# Substitutions in a minibinder against an EthD domain-containing protein

The target is an EthD domain-containing protein from Sphingomonadaceae.

Target sequence: MMFKVMWLMKRKAGTSMQDLIDYYESTHSVLGAKLFKENNFRPVKYMRKYLHPMGDPMSEGENSRETEPEYDVAMEMWFHSREDFDRLVEFASSEAVADMIIADERRFLDRERRAVFILEEHETHFG

Starting binder sequence: MSEEEEFPDTEEGRKKYQKLQLDVMEKANDIFEKNGKEEAYYFLLDQLVNAKTADEVRILTTLFIALAPEFRKKQ

Computed backbone of the complex, before any changes:
């Protein structure tokens, strides 16, 4: 059974969606992958899902086009177990590693606009 | 960075990585003194992102872990 976590994050003010994608893919995700590998963390997946707005065709109000989206990217990590996730969090929150991650995130993210979820998936099979 | 990459486990290889560590440490300290903590962090992060071998990643990660707390205390 996979343990799946999602971070929702907003890009830094004054930057474009392309700025977010460029930095996250060329720099921040590379940093993360290197830190994971060097410290024997092997998430099953490490994914960035960039959220391009579209109008909600089922919206009943004027609001579907009104507001800036709350988040720009959903990052997912998948682990074989909760324990594997807990180990990574313990490493990432250690003083020096946290400094490293936070400093890099400040280059491209608004660290005050984020939310974290454990994912519970339910699927319909069409067949 | 895979096990297929050769890691220098020779005296020459060890000297190469010691020099990397010293050179990066000296530059990071100079940047810290001239430009402050955040710029020193960015320099170290850039070195790590651009590292090409597992040994370089290990050395640079170790160096950041050693230096970051000291920079925090001094600024």
């Amino acid at each position: 059974m996979m343990f799946k976590v999602m971070w929702l994050m907003k890009r830094k003010a004054g930057t474009s969606m392309q700025d977010l994608i460029d930095y996250y893919e060329s720099t921040h995700s590379v940093l993360g992958a290197k830190l994971f590998k060097e410290n024997n963390f092997r998430p099953v997946k490490y994914m960035r899902k960039y959220l391009h707005p579209m109008g909600d065709p089922m919206s009943e109000g004027e609001n579907s086009r009104e507001t800036e989206p709350e988040y720009d990217v959903a990052m997912e990590m998948w682990f074989h177990s909760r324990e594997d996730f807990d180990r990574l969090v313990e490493f990432a929150s250690s003083e020096a590693v946290a400094d490293m991650i936070i400093a890099d995130e400040r280059r491209f993210l608004d660290r005050e606009r984020r939310a974290v979820f454990i994912l519970e998936e339910h699927e319909t099979h069409f067949g | 960075m895979s096990e297929e990459e050769e890691f220098p486990d020779t005296e020459e290889g060890r000297k190469k990585y010691q020099k990397l560590q010293l050179d990066v440490m000296e530059k990071a300290n100079d940047i810290f003194e001239k430009n402050g903590k955040e710029e020193a962090y960015y320099f170290l992060l850039d070195q790590l992102v651009n590292a090409k071998t597992a040994d370089e990643v290990r050395i640079l990660t170790t160096l950041f872990i050693a230096l970051a707390p000291e920079f925090r205390k001094k600024q």

All structures and binding outcomes here are computed, and none has been measured.

## Helix 3 and its neighbours on helix 2

The first design puts asparagine in place of the binder's Arg58 and alanine in place of its Phe64, and predicted binding is far weaker. In the parent, these helix 3 residues rest on separate parts of the target, Arg58 on Glu38 and Phe64 on Asp99 and Met100. The model cannot place the altered binder reliably, so there are no new contacts to read and neither substitution can be singled out.

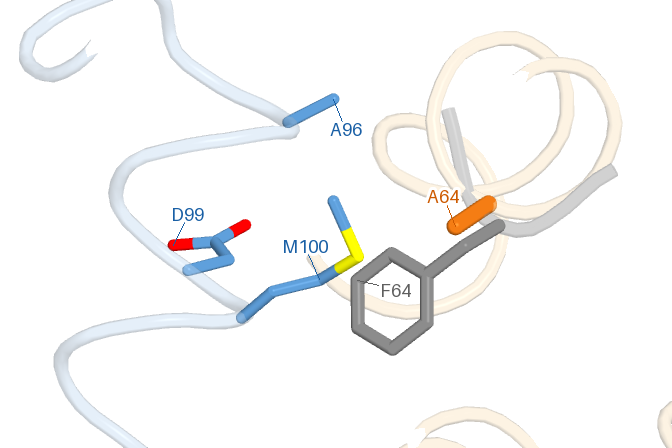
Alanine in place of Phe64, with the old side chain gray, the new one orange, and target Ala96, Asp99 and Met100 blue. In every panel, a dashed line is a polar contact in that particular model; some don't hold up in repeat predictions, and the text doesn't count them.

With glutamate in place of Asp46 and isoleucine in place of Phe64, predicted binding is about the same. Position 46, on helix 2, loses its salt bridge to target Arg107, while Ile64 keeps target Met100 but lets go of Asp99. A new hydrogen bond from binder Tyr42 to the backbone of target Ala103 may partly compensate. The starting binder remains the parent.

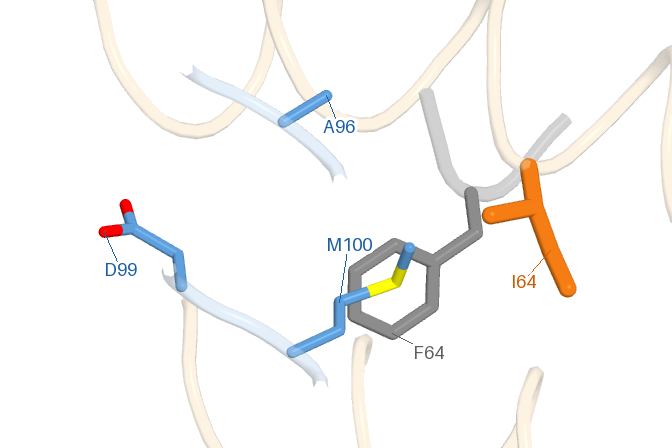
Isoleucine in place of Phe64, beside target Ala96, Asp99 and Met100.

Leucine in place of Thr61 is predicted to boost binding. The threonine, on helix 3, only grazes target Leu35, whereas leucine settles against target Leu35, Glu38 and Met100, and binder Leu48 now reaches Met100 too. A longer, nonpolar side chain probably fills this largely hydrophobic patch better. This design becomes the parent.

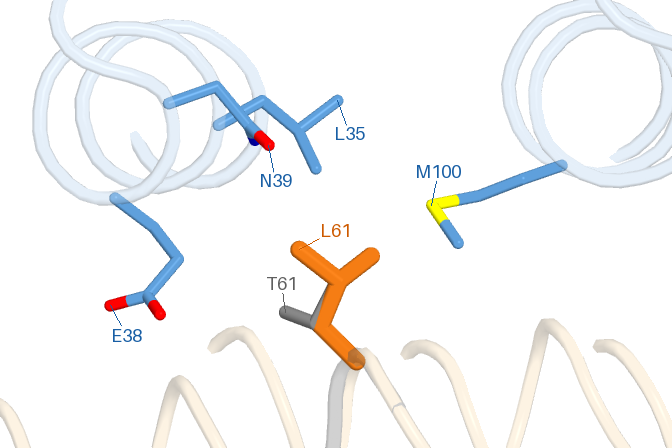
Leucine in place of Thr61, with target Leu35, Glu38, Asn39 and Met100.

Phenylalanine in place of the binder's own Glu38, together with leucine in place of Phe64, makes a design much less likely to bind, by the model. Position 38 merely brushes target Arg106 before and after, and Leu64 still meets target Met100. Nearby, binder Leu45 loses target Ala103 and binder Leu48 loses Met100. The central packing may be loosened, though either substitution could be responsible.

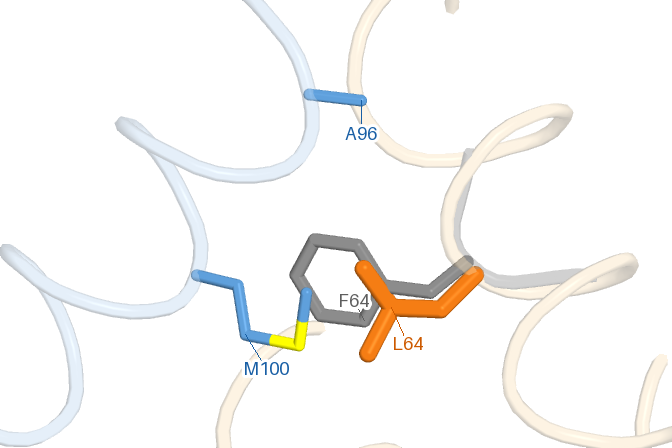
Leucine in place of Phe64, near target Ala96 and Met100.

Tyrosine in place of Phe64 and asparagine in place of Arg72 are together predicted to diminish binding sharply. Tyr64 stays on target Met100 and adds a hydrogen bond to its backbone, but the short, neutral Asn72 gives up the salt bridges to target Glu95 and Asp99. Binder Tyr41 also loses its hold on Asp99. Retreat from this acidic patch is a plausible cost, without clearing the tyrosine of blame.

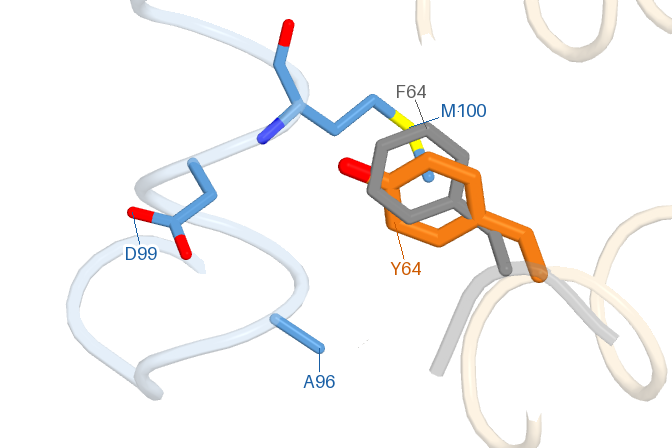
Tyrosine in place of Phe64, beside target Ala96, Asp99 and Met100.

## The middle of helix 2 and the periphery

Isoleucine in place of Leu45, with serine in place of Ala54, gives far stronger predicted binding. Leu45 lies against target Leu31, Met100, Ala103 and Asp104; isoleucine keeps only Met100 and Asp104. Binder Val49 picks up target Leu31, and binder Leu61 comes off Met100. Position 54, on helix 3, hardly reaches target Glu38 in either form. The branched isoleucine may fit more comfortably, but the contacts do not explain so large a gain or divide the credit. Both substitutions pass into the new parent.

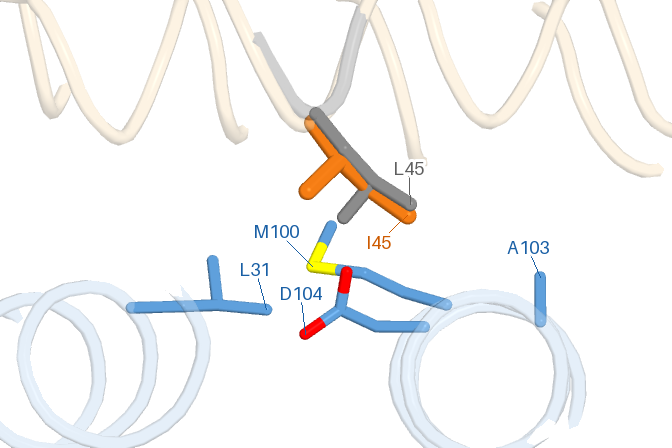
Isoleucine in place of Leu45, among target Leu31, Met100, Ala103 and Asp104.

Alanine in place of Asp30 leaves predicted binding essentially unchanged. This helix 1 position has no lasting contact with the target as either residue, and the parent is kept.

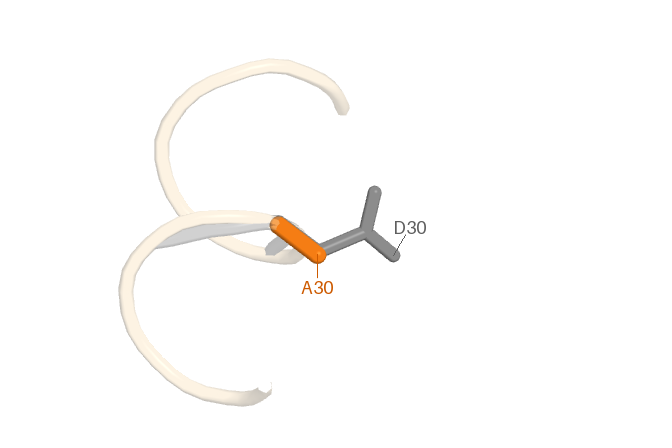
Alanine in place of Asp30, with no target residue near enough to draw.

Predicted binding is much weaker with leucine in place of Tyr42 and asparagine in place of Ala68. Both keep their target partners, Ala103 and Arg107 for position 42 and Ala96 for position 68 on helix 3. Elsewhere, binder Tyr41 loses its hydrogen bond to target Asp99, binder Leu48 leaves Met100, and binder Ile45 takes over target Leu31 from Val49. Removing the ring, or setting a polar amide against alanine, may unsettle the surrounding fit.

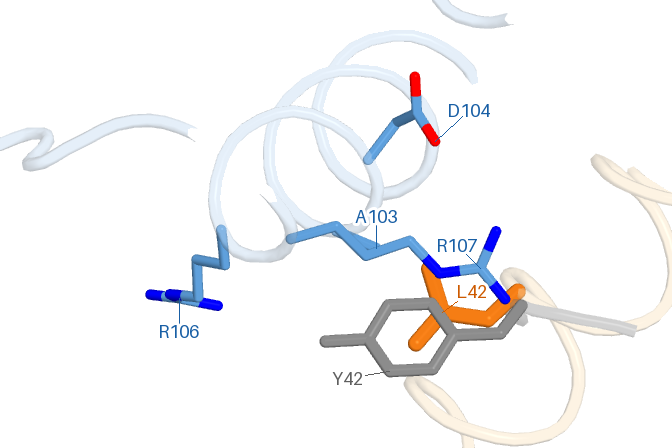
Leucine in place of Tyr42, with target Ala103, Asp104, Arg106 and Arg107.

Proline in place of Glu3 makes little difference to predicted binding. The glutamate, in the binder's N-terminal loop, only skims target Lys37, and proline has no consistent partner. The salt bridge from binder Glu38 to target Arg106 also goes, suggesting that it is dispensable. The proline is not carried forward.

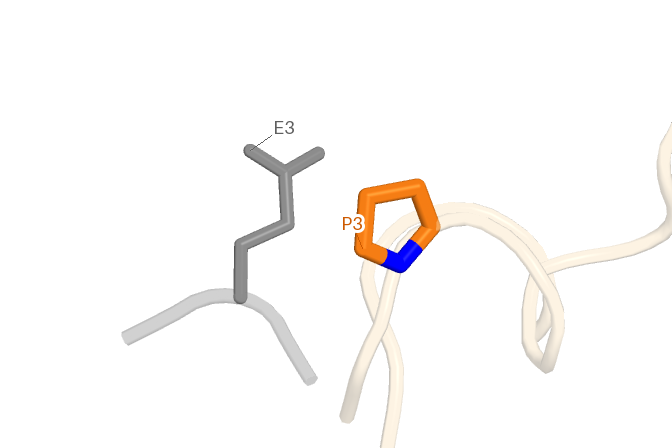
Proline in place of Glu3, with the old binder overlaid on the new pose and no target residue close enough to show.

With glycine in place of Ala51, the design is about as likely to bind as the parent, by the model. This loop residue hydrogen-bonds to target Lys34 through its backbone, which glycine does too. Binder Ser54 and Arg58 gain polar interactions with target Glu38, to no evident advantage, and Ala51 stays.

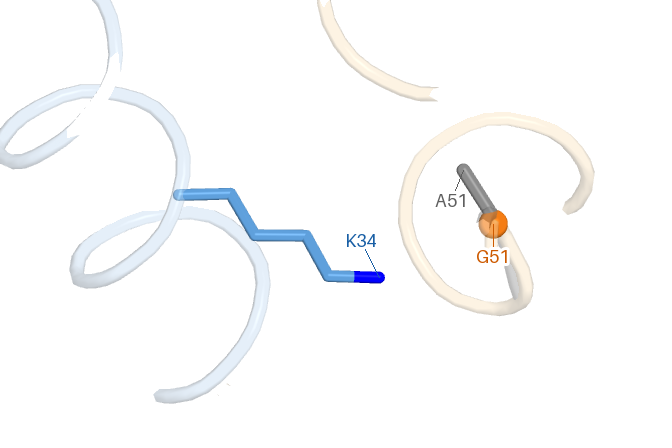
Glycine in place of Ala51, next to target Lys34.

## The target helix around Met100 and the rim near Lys34

Glutamate in place of Ile45, paired with asparagine in place of Arg72, is predicted to diminish binding greatly. Glu45 lies against target Leu31, Met100 and Asp104, which puts a carboxylate beside hydrophobic side chains and a like charge. Asn72 offers target Glu95 and Asp99 hydrogen bonds where arginine makes salt bridges, and the binder's bridges to target Arg106 and Arg107 also vanish. Both substitutions could contribute to a poorer charge match.

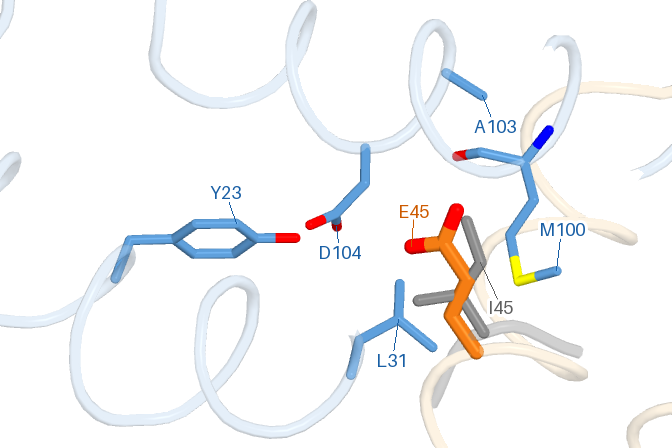
Glutamate in place of Ile45, among target Tyr23, Leu31, Met100, Ala103 and Asp104.

Leucine in place of Phe64, now on its own, leaves predicted binding far weaker. Leucine retains target Met100 and even adds Ala96, so the contacts do not account for the drop. Since isoleucine is tolerated here in an earlier parent, alongside Glu46, the cause may be precise shape more than a strict need for a ring.

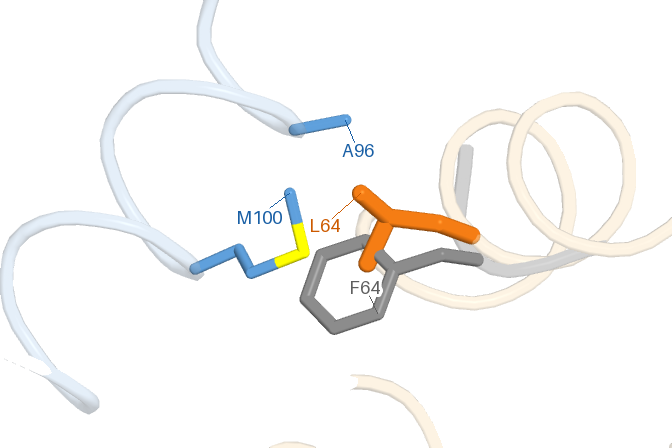
Leucine in place of Phe64, beside target Ala96 and Met100.

Predicted binding holds level with alanine in place of Asn50 and serine in place of Asp55. Position 50 remains at the fringe of target Lys34, and position 55 has no steady partner either way. Binder Arg58 gains a salt bridge to target Glu38, again with no apparent benefit, and the parent stands.

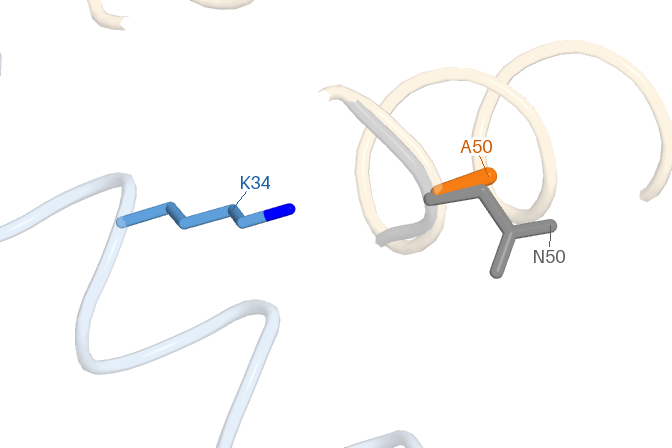
Alanine in place of Asn50, near target Lys34.

A design with valine in place of Ser54 and tyrosine in place of Phe64 is far less likely to bind, by the model. Position 54 still only grazes target Glu38. Tyr64 sits against target Ala96 and Met100 and hydrogen-bonds to their backbone, while binder Ile65 loses Ala96. Accommodating the hydroxyl may cost more than those bonds return, although tyrosine is never tested alone.

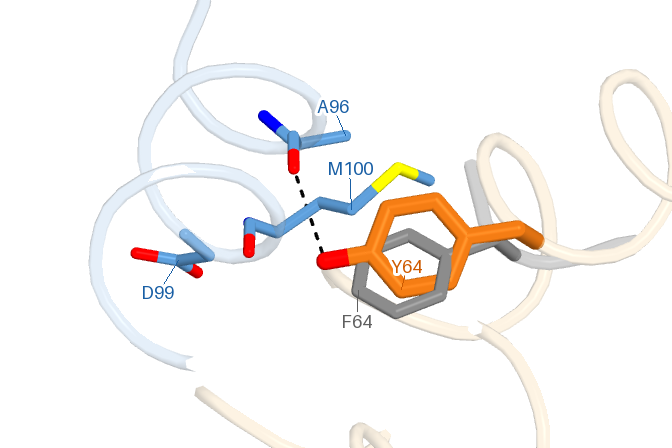
Tyrosine in place of Phe64, with target Ala96, Asp99 and Met100.

Lysine in place of Arg72 has no appreciable effect on predicted binding. It preserves the salt bridges to target Glu95 and Asp99, although binder Tyr41 loses its hydrogen bond to Asp99 and binder Ala68 slips off Ala96. Positive charge on a long side chain seems to be enough here. The parent keeps its arginine.

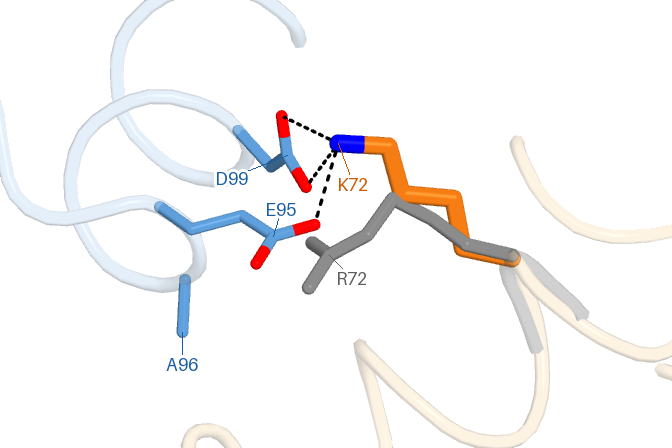
Lysine in place of Arg72, facing target Glu95, Ala96 and Asp99.

For lysine in place of Asn50, predicted binding is much as before. Either side chain scarcely meets target Lys34, so the added charge is presumably free to point into solvent. The substitution is not adopted.

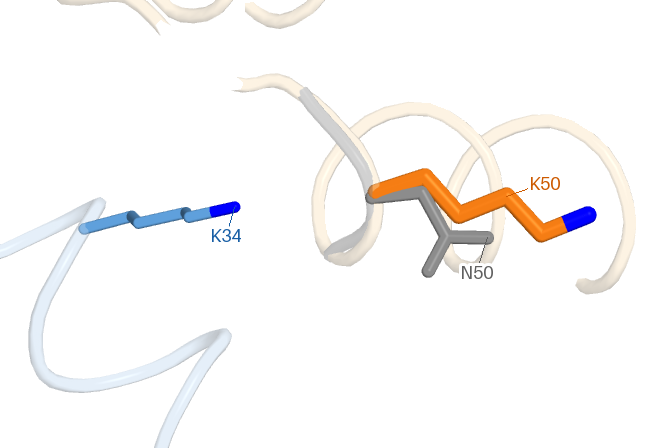
Lysine in place of Asn50, near target Lys34.

## The whole interface

The best design carries isoleucine in place of Leu45, serine in place of Ala54 and leucine in place of Thr61. Its predicted binding is far stronger than the starting binder's, and its interface is modelled with confidence.

Final binder sequence: MSEEEEFPDTEEGRKKYQKLQLDVMEKANDIFEKNGKEEAYYFLIDQLVNAKTSDEVRILLTLFIALAPEFRKKQ

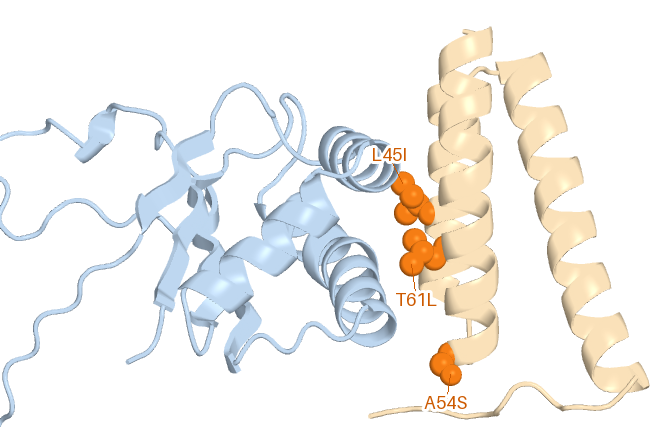
The final complex, with the target pale blue, the binder pale orange and the side chains that differ from the start as orange spheres.

The predictions favor a hydrophobic centre built from binder helices 2 and 3. Ile45, Leu48 and Phe64 gather around target Met100, Val49 covers target Thr27, Val30 and Leu31, and Tyr41 and Tyr42 rest on target Ala103. Leucine at 61, against target Leu35, is the only gain traced to a single substitution; Ile45 and Ser54 are supported as a pair. At the edges, the favored design sets a long, positive side chain at 72 against target Glu95 and Asp99, and offers target Lys34 the backbone of residues 48, 49 and 51. Binder positions 3, 30, 50, 51 and 55 tolerate the changes tried.

The predictions argue most directly for keeping Phe64 and avoiding leucine there. On the evidence of paired substitutions only, they also discourage alanine or tyrosine at 64, an acid at 45 beside target Asp104, asparagine at 72, and leucine at 42 combined with asparagine at 68.